# Tuning a nanobody against a tetratricopeptide repeat protein

A phenylalanine on one of the target's helices sits amid this site, with acidic loop residues and other hydrophobic side chains nearby. The target is a tetratricopeptide repeat protein from a Planctomycetota bacterium, and the binder is a nanobody. Nothing here is measured: the structures are computed, and each binding change reflects how a prediction rates that mutant's interface.

Target: MPTIDEIQDLLRKEPGDVFLNYSLAMVQKKEGLDDEALASFDRCIELEPDYIAAWFHKGMFLAALGETEKAKAVLEAGIERARGCGDEHALGEMSEFLATLHA

Starting nanobody: QVQLVESGGGSVQAGGSLRLSCAASGSTSSIFAMGWFRQAPGKEREGVAALYVRYGLTYYANSVKGRFTVSLDNAKNTVYLQMNSLKPEDTALYYCAASDRPRWFGLDPSDFNYWGQGTQVTVSA

In silico complex, binder last:
């Protein structure tokens, strides 16, 4: 796994790079930096609202944190984005996960 | 469409070294990440190492960190895996993989959409 320092070094040169912000979120999540990870996911979505992976992983992370209603809201918004840009695979994945939360 | 061809596998004694090569051809400008996976008999395919082509970031499985090095020759569209201090546990079929999707993270095989045929690495005690 890349380190937070390695990703942050690259972000100093390209702070608006969506993939680098996404990678930071994923590493922060793995490291247990929950608030930081959620903020980094939000930055991905701000930079590129059609970066579907950020919606999906944020939603799953919120669910894992017990924030089920927030998770549902994020996943529903991500599904609408995936539908709008024609990403049928991501739409299906998020819809499947969302269904597990309505039980 | 991307084609991947591995080479460099073989048999070595424990403590030895091998260097695997993976040449990419076809639509190589779309490649976002290249990496190495392995599968031992009766086990799931597992990620070994990957490199994010644009960023130069590398990702290693904990079991190989410090012993294996992934690198890229952009001019040849070739990724290498330098394997040092080899152990019998490293015995496996090694696959080259590539992804053209920027949503990739980690060493999950489901994130890679192009695969080579594999090259065998056997490490004897």
């Amino acid at each position: 796994m890349p380190t937070i320092d390695e990703i942050q070094d690259l972000l100093r040169k390209e702070p608006g790079d969506v993939f680098l912000n996404y990678s930071l979120a994923m590493v922060q999540k793995k490291e247990g930096l929950d608030d930081e990870a959620l903020a980094s996911f939000d930055r991905c979505i701000e930079l590129e609202p059609d970066y579907i992976a950020a919606w999906f992983h944020k939603g799953m992370f919120l669910a894992a944190l017990g924030e089920t209603e927030k998770a549902k809201a994020v996943l529903e918004a991500g599904i609408e984005r995936a539908r709008g840009c024609g990403d049928e695979h991501a739409l299906g994945e998020m819809s499947e996960f969302l269904a597990t939360l309505h039980a | 469409q991307v084609q991947l061809v591995e080479s460099g596998g073989g048999s070595v004694q424990a403590g030895g070294s091998l260097r695997l090569s993976c040449a990419a051809s076809g639509s190589t400008s779309s490649i976002f990440a290249m990496g190495w996976f392995r599968q031992a008999p009766g086990k799931e395919r597992e990620g070994v190492a990957a490199l994010y082509v644009r960023y130069g970031l590398t990702y290693y499985a904990n079991s190989v960190k410090g012993r294996f090095t992934v690198s890229l020759d952009n001019a040849k569209n070739t990724v290498y895996l330098q394997m040092n201090s080899l152990k019998p546990e490293d015995t496996a079929l090694y696959y080259c993989a590539a992804s053209d999707r920027p949503r990739w993270f980690g060493l999950d095989p489901s994130d890679f959409n192009y695969w080579g045929q594999g090259t065998q690495v056997t490490v004897s005690a």

Numbering runs sequentially along each chain, without an antibody scheme. That phenylalanine is target F19, initially touched by binder F32 in CDR1 and Y52 and Y55 in CDR2. Mutations are always in the binder, and each mutant is compared with the parent, the best design so far.

## Y to Q at position 55, L to V at position 57

This mutant is a far poorer predicted binder and is discarded. In the parent's CDR2, Y55 hydrogen-bonds to target D17 and lies against F19 and L20, while L57 covers target P2 and L10. The mutant cannot be placed reliably, perhaps because both replacements offer less hydrophobic surface.

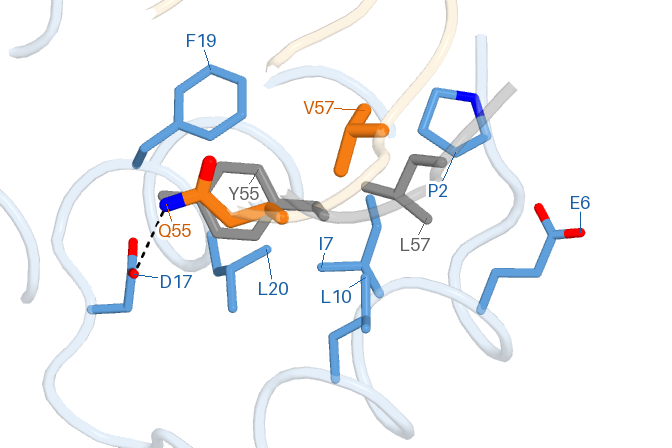
Y to Q at 55 and L to V at 57 near target D17, F19 and L10, with old side chains gray, new ones orange and target residues blue. In every panel, a dashed line is a polar contact in that particular model; only those that persist from model to model count as bonds in the text.

## Y to V at position 59, R to W at position 103

Predicted binding is about unchanged, so the parent stays. In CDR2, V59 keeps target M1 but loses P2. In CDR3, W103 rests on target Y51 and A53, which arginine only grazed. Gain and loss may cancel.

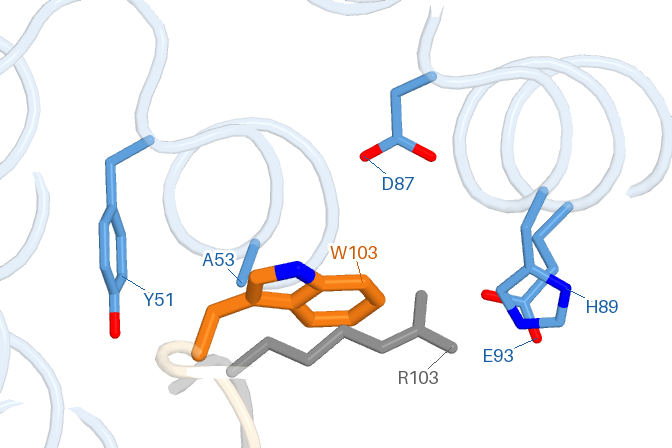
R to W at 103 near target Y51 and A53.

## R to K at position 54, W to H at position 104

The pair is predicted to boost binding and becomes the parent. K54 in CDR2 retains the salt bridge to target D17, though not E14. H104 in CDR3 only brushes target F19, much like the tryptophan. Binder F105 gains packing against target F19 and Y22, so a smaller neighbor may let it settle better.

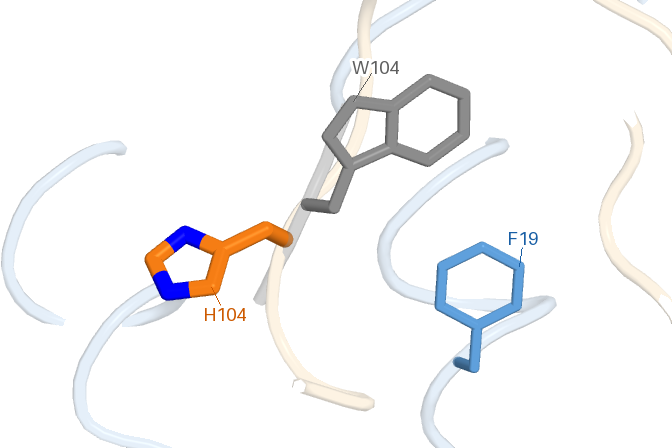
W to H at 104 near target F19.

## F to L at position 105, N to D at position 113

This CDR3 mutant comes out level in the prediction and is not kept. L105 holds target P2, F19 and S23 but gives up Y22, M26 and V27. Binder H104 picks up target Y22, Y51 and A53, possibly compensating. Position 113 has no stable contact either way.

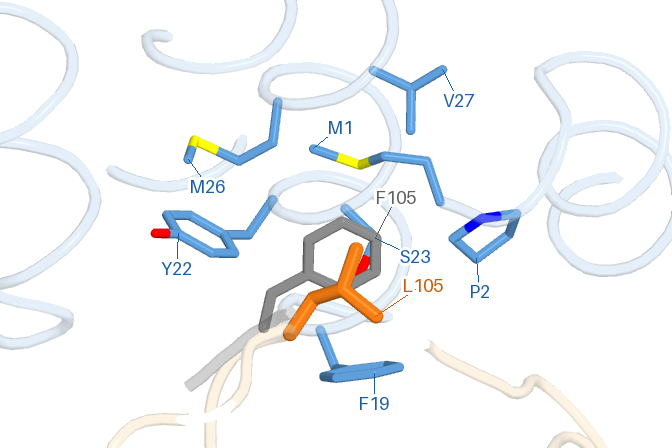
F to L at 105 near target F19, S23 and M26.

## Y to T at position 55, F to R at position 105

Predicted binding is much weaker, and the parent stands. Both rings lay against target F19, and without them no trustworthy binding mode emerges. Threonine is probably too short to replace tyrosine, and arginine brings charge to a largely nonpolar patch.

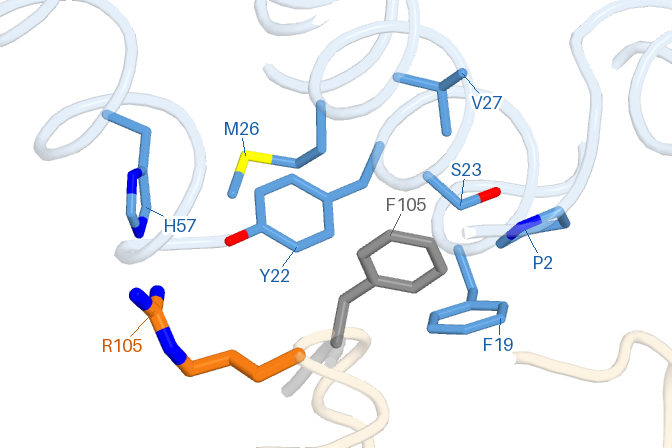
F to R at 105, laid onto the parent's pose, near target F19, M26 and V27.

## D to S at position 100, N to D at position 113

This mutant outperforms the parent in silico and replaces it. Neither CDR3 position touches the target consistently, before or after, so their contacts do not explain the gain. An effect on loop shape is possible.

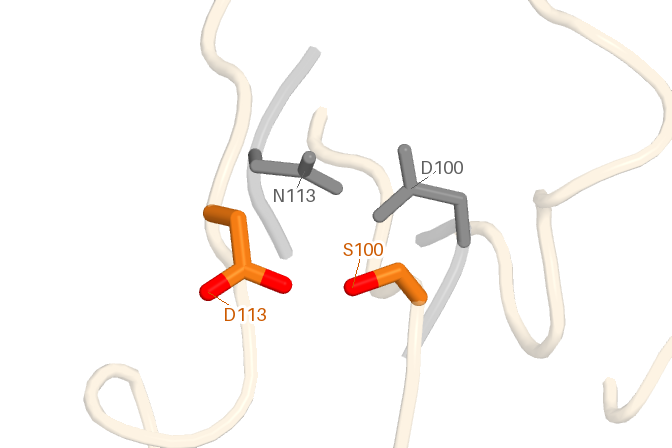
D to S at 100 and N to D at 113, with no target residue close enough to draw.

## L to R at position 57, T to E at position 58

These mutations are predicted to diminish binding sharply and are dropped. L57 sat against target P2, I7 and L10, while T58 skimmed M1 and P2. The mutant's placement is uncertain; charged side chains probably suit this greasy patch poorly.

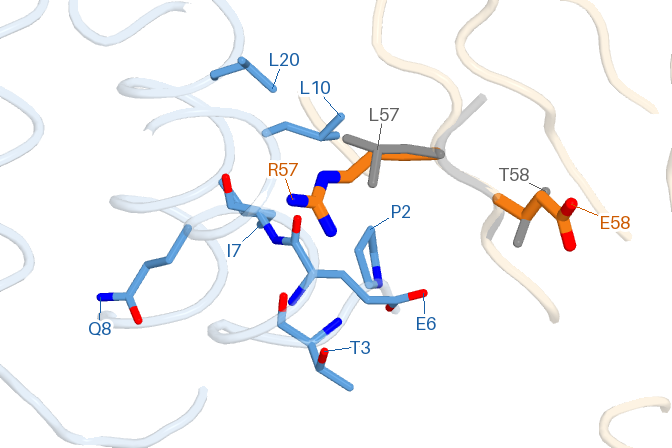
L to R at 57 and T to E at 58, laid onto the parent's pose, near target P2, I7 and L10.

## F to W at position 32, K to N at position 54

The mutant comes out far behind in the prediction and is set aside. W32 still meets target F19, but neutral N54 loses the salt bridges that K54 makes in this parent to target E14 and D17. The nanobody shifts, and CDR3 loses contacts with target F56, H57 and H89. Lost charge or added bulk could be responsible.

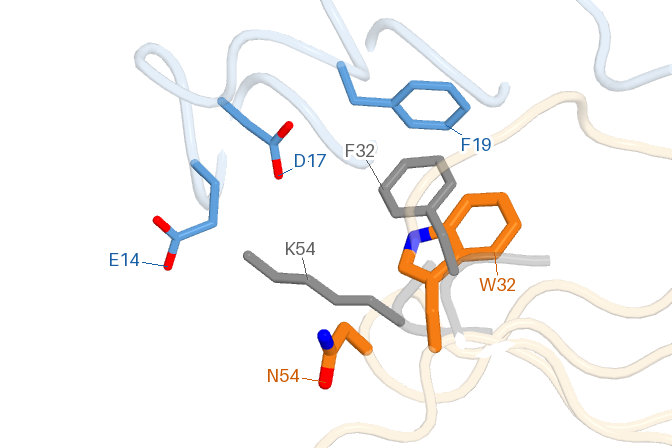
F to W at 32 and K to N at 54 near target E14, D17 and F19.

## Y to W at position 52, R to K at position 101

Predicted binding is far weaker, so neither mutation stays. W52 still contacts target F19, but K101 in CDR3 loses arginine's salt bridge to target D87, despite keeping the charge. Binder R103 moves from target H89 to E48 and Y51, while P102 leaves target F19, suggesting a displaced loop.

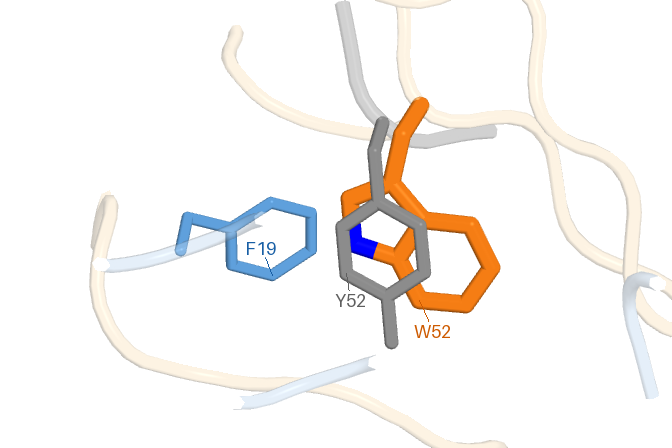
Y to W at 52 near target F19.

## F to L at position 32, F to I at position 105

This mutant underperforms heavily in silico and is discarded. L32 no longer holds target F19. I105 keeps F19 but loses target P2, S23, M26 and V27. The smaller side chains seem unable to span what the rings covered.

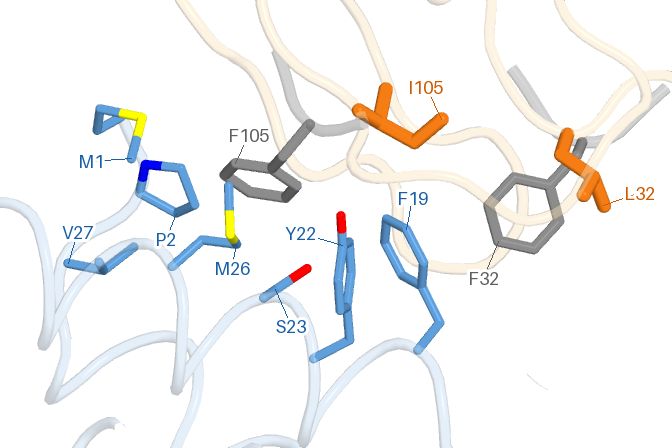
F to L at 32 and F to I at 105 near target F19, M26 and V27.

## Y to M at position 52, R to T at position 101

The result is a much poorer predicted binder, leaving the parent in place. M52 preserves contact with target F19, while short, neutral T101 loses the bridge to target D87. That loss is a plausible cause, though removing the ring at 52 may also cost something.

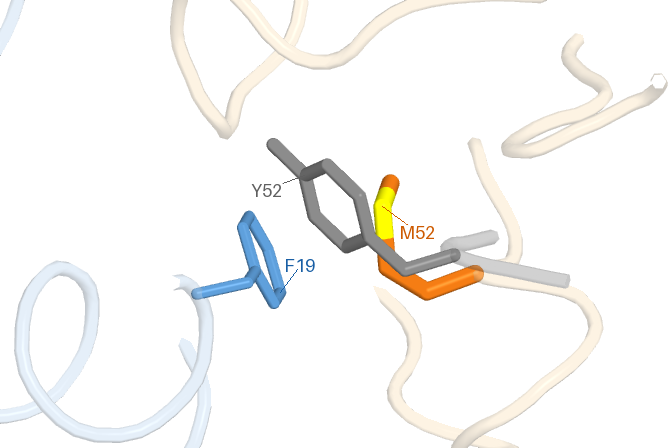
Y to M at 52 near target F19.

## Y to F at position 55, F to I at position 105

The pair falls far behind in the prediction and is dropped. No dependable complex is modelled. Phenylalanine lacks the hydroxyl that likely bonds to target D17. Since the earlier I105 mutant still docked, that hydroxyl may help anchor the nanobody.

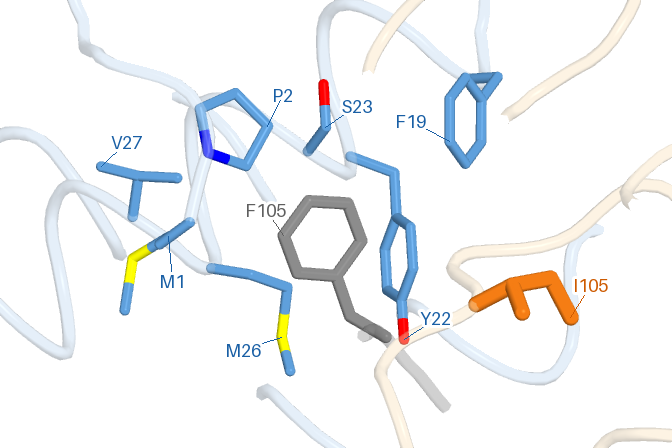
F to I at 105, laid onto the parent's pose, near target F19, S23 and V27.

## L to R at position 57, P to I at position 102

Predicted binding weakens greatly, and the parent stays. The mutant's position on the target is unresolved. Arginine again replaces the leucine facing target P2, I7 and L10, while losing proline, which touched target F19, may loosen CDR3.

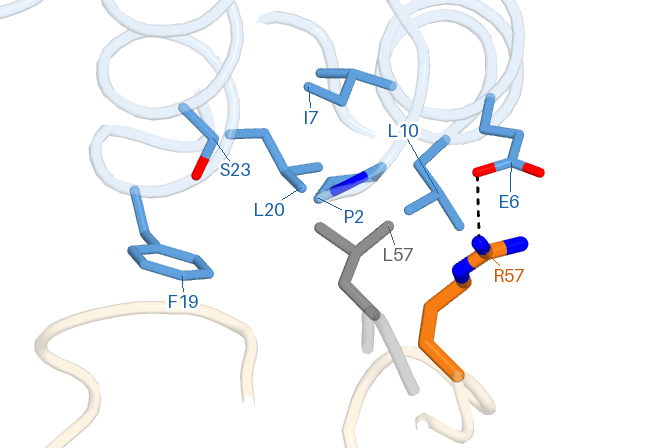
L to R at 57 near target P2, I7 and L10.

## Y to S at position 59, R to P at position 103

This mutant underperforms by a wide margin in silico and is not kept. S59 only grazes target M1, and P103 loses arginine's packing on target H89. Binder H104 loses target F56 and H57, and F105 loses V27, so proline may be distorting the loop's backbone.

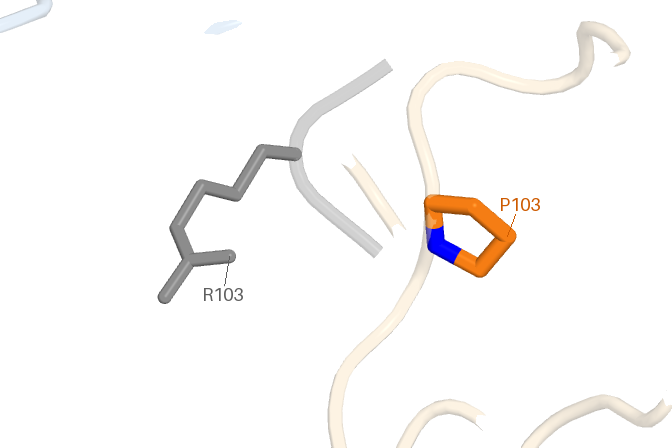
R to P at 103, with the parent laid onto the new pose and no target residue close enough to draw.

## Y to F at position 52, F to Y at position 105

These swaps are predicted to diminish binding severely and are discarded. F52 still meets target F19, and Y105 trades target V27 for Y22. Such modest contact changes do not explain the drop, though burying a new hydroxyl at 105 could be costly.

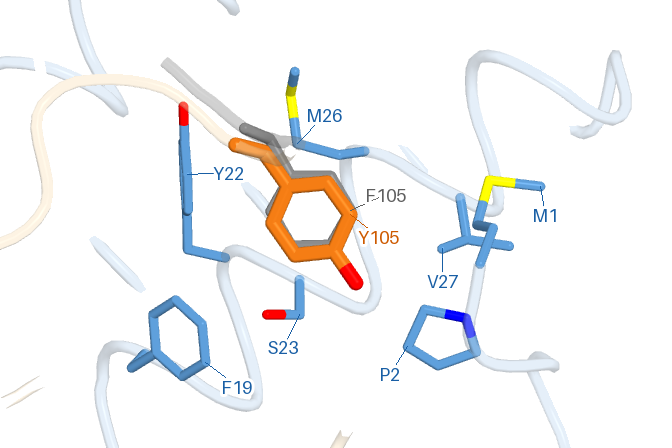
F to Y at 105 near target Y22, M26 and V27.

## Y to T at position 55, F to M at position 112

The mutant is a far poorer predicted binder, so the parent remains. No convincing docking arrangement appears. F112 in CDR3 had no lasting target contact, making the loss of Y55's hold on target D17, F19 and L20 the likelier cause, although F112 could support the loop.

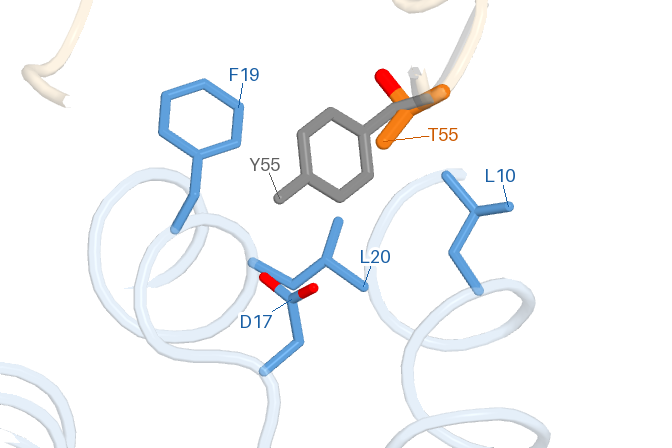
Y to T at 55, laid onto the parent's pose, near target D17, F19 and L20.

## L to M at position 57, S to G at position 99

This mutant comes out ahead in the prediction and becomes the parent. Flexible, nonpolar M57 keeps target P2 and L10 and exchanges I7 for F19. Position 99 in CDR3 has no stable contact before or after, but binder H104 gains a backbone hydrogen bond to target Y22. Either mutation could contribute.

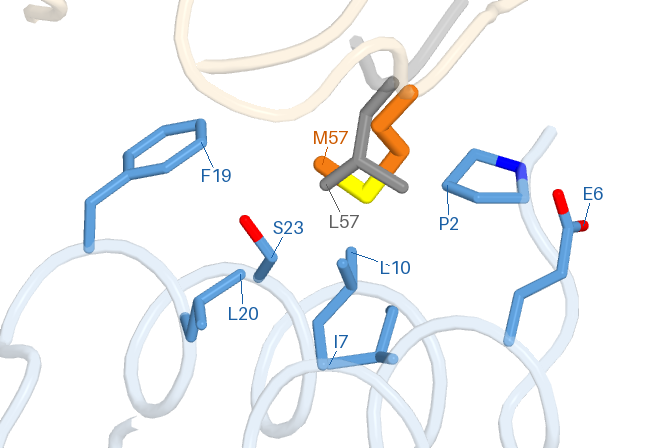
L to M at 57 near target P2, L10 and F19.

## F to Y at position 32, M to L at position 57

Predicted binding is much weaker, and the parent is retained. Y32 only brushes target F19, and the restored leucine does not reach it. Binder P102 also leaves target F19, and K54 loses its bridge to target E14. Thinner coverage of F19 may explain the decline.

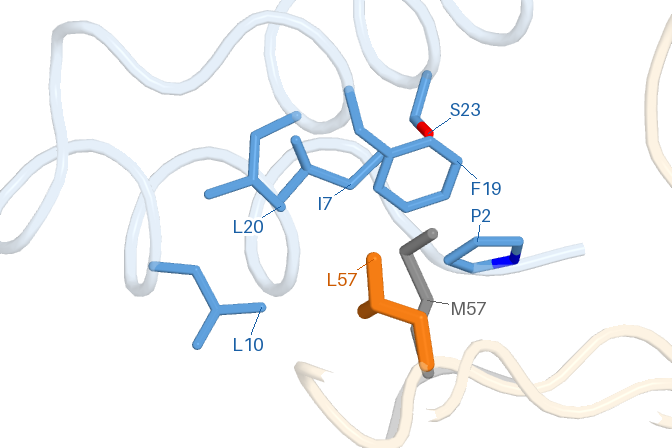
M to L at 57 near target P2, L10 and F19.

## What this target wants from a binder

The best design carries K54, M57, G99, S100, H104 and D113. It is a far better predicted binder than the start, with a confidently modelled interface.

Final nanobody: QVQLVESGGGSVQAGGSLRLSCAASGSTSSIFAMGWFRQAPGKEREGVAALYVKYGMTYYANSVKGRFTVSLDNAKNTVYLQMNSLKPEDTALYYCAAGSRPRHFGLDPSDFDYWGQGTQVTVSA

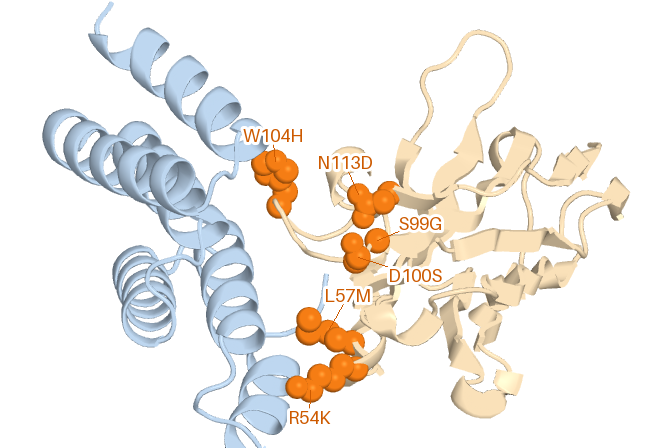
The final complex, with the target pale blue, the binder pale orange and side chains that differ from the start as orange spheres.

Because every mutation came paired with another, single-position preferences are inferences. The predictions favor enclosing target F19 with aromatic binder residues F32, Y52, Y55 and F105, supplemented by M57 and P102. Position 55 appears to need tyrosine, which combines packing with a hydrogen bond to target D17. Position 57 suits methionine or leucine against target P2 and L10, while F105 extends to target M26 and V27.

Around that core, the predictions favor a positive side chain at 54 for target E14 and D17, arginine at 101 for target D87, and histidine at 104, which ends up hydrogen-bonding to target H57 and E93.

They disfavor charge at 57 or 105, proline at 103, and even conservative ring swaps at 32, 52 and 55. Valine at 59, tryptophan at 103 and leucine at 105 are tolerated in the earlier parents, but bring no predicted gain in the pairs tried.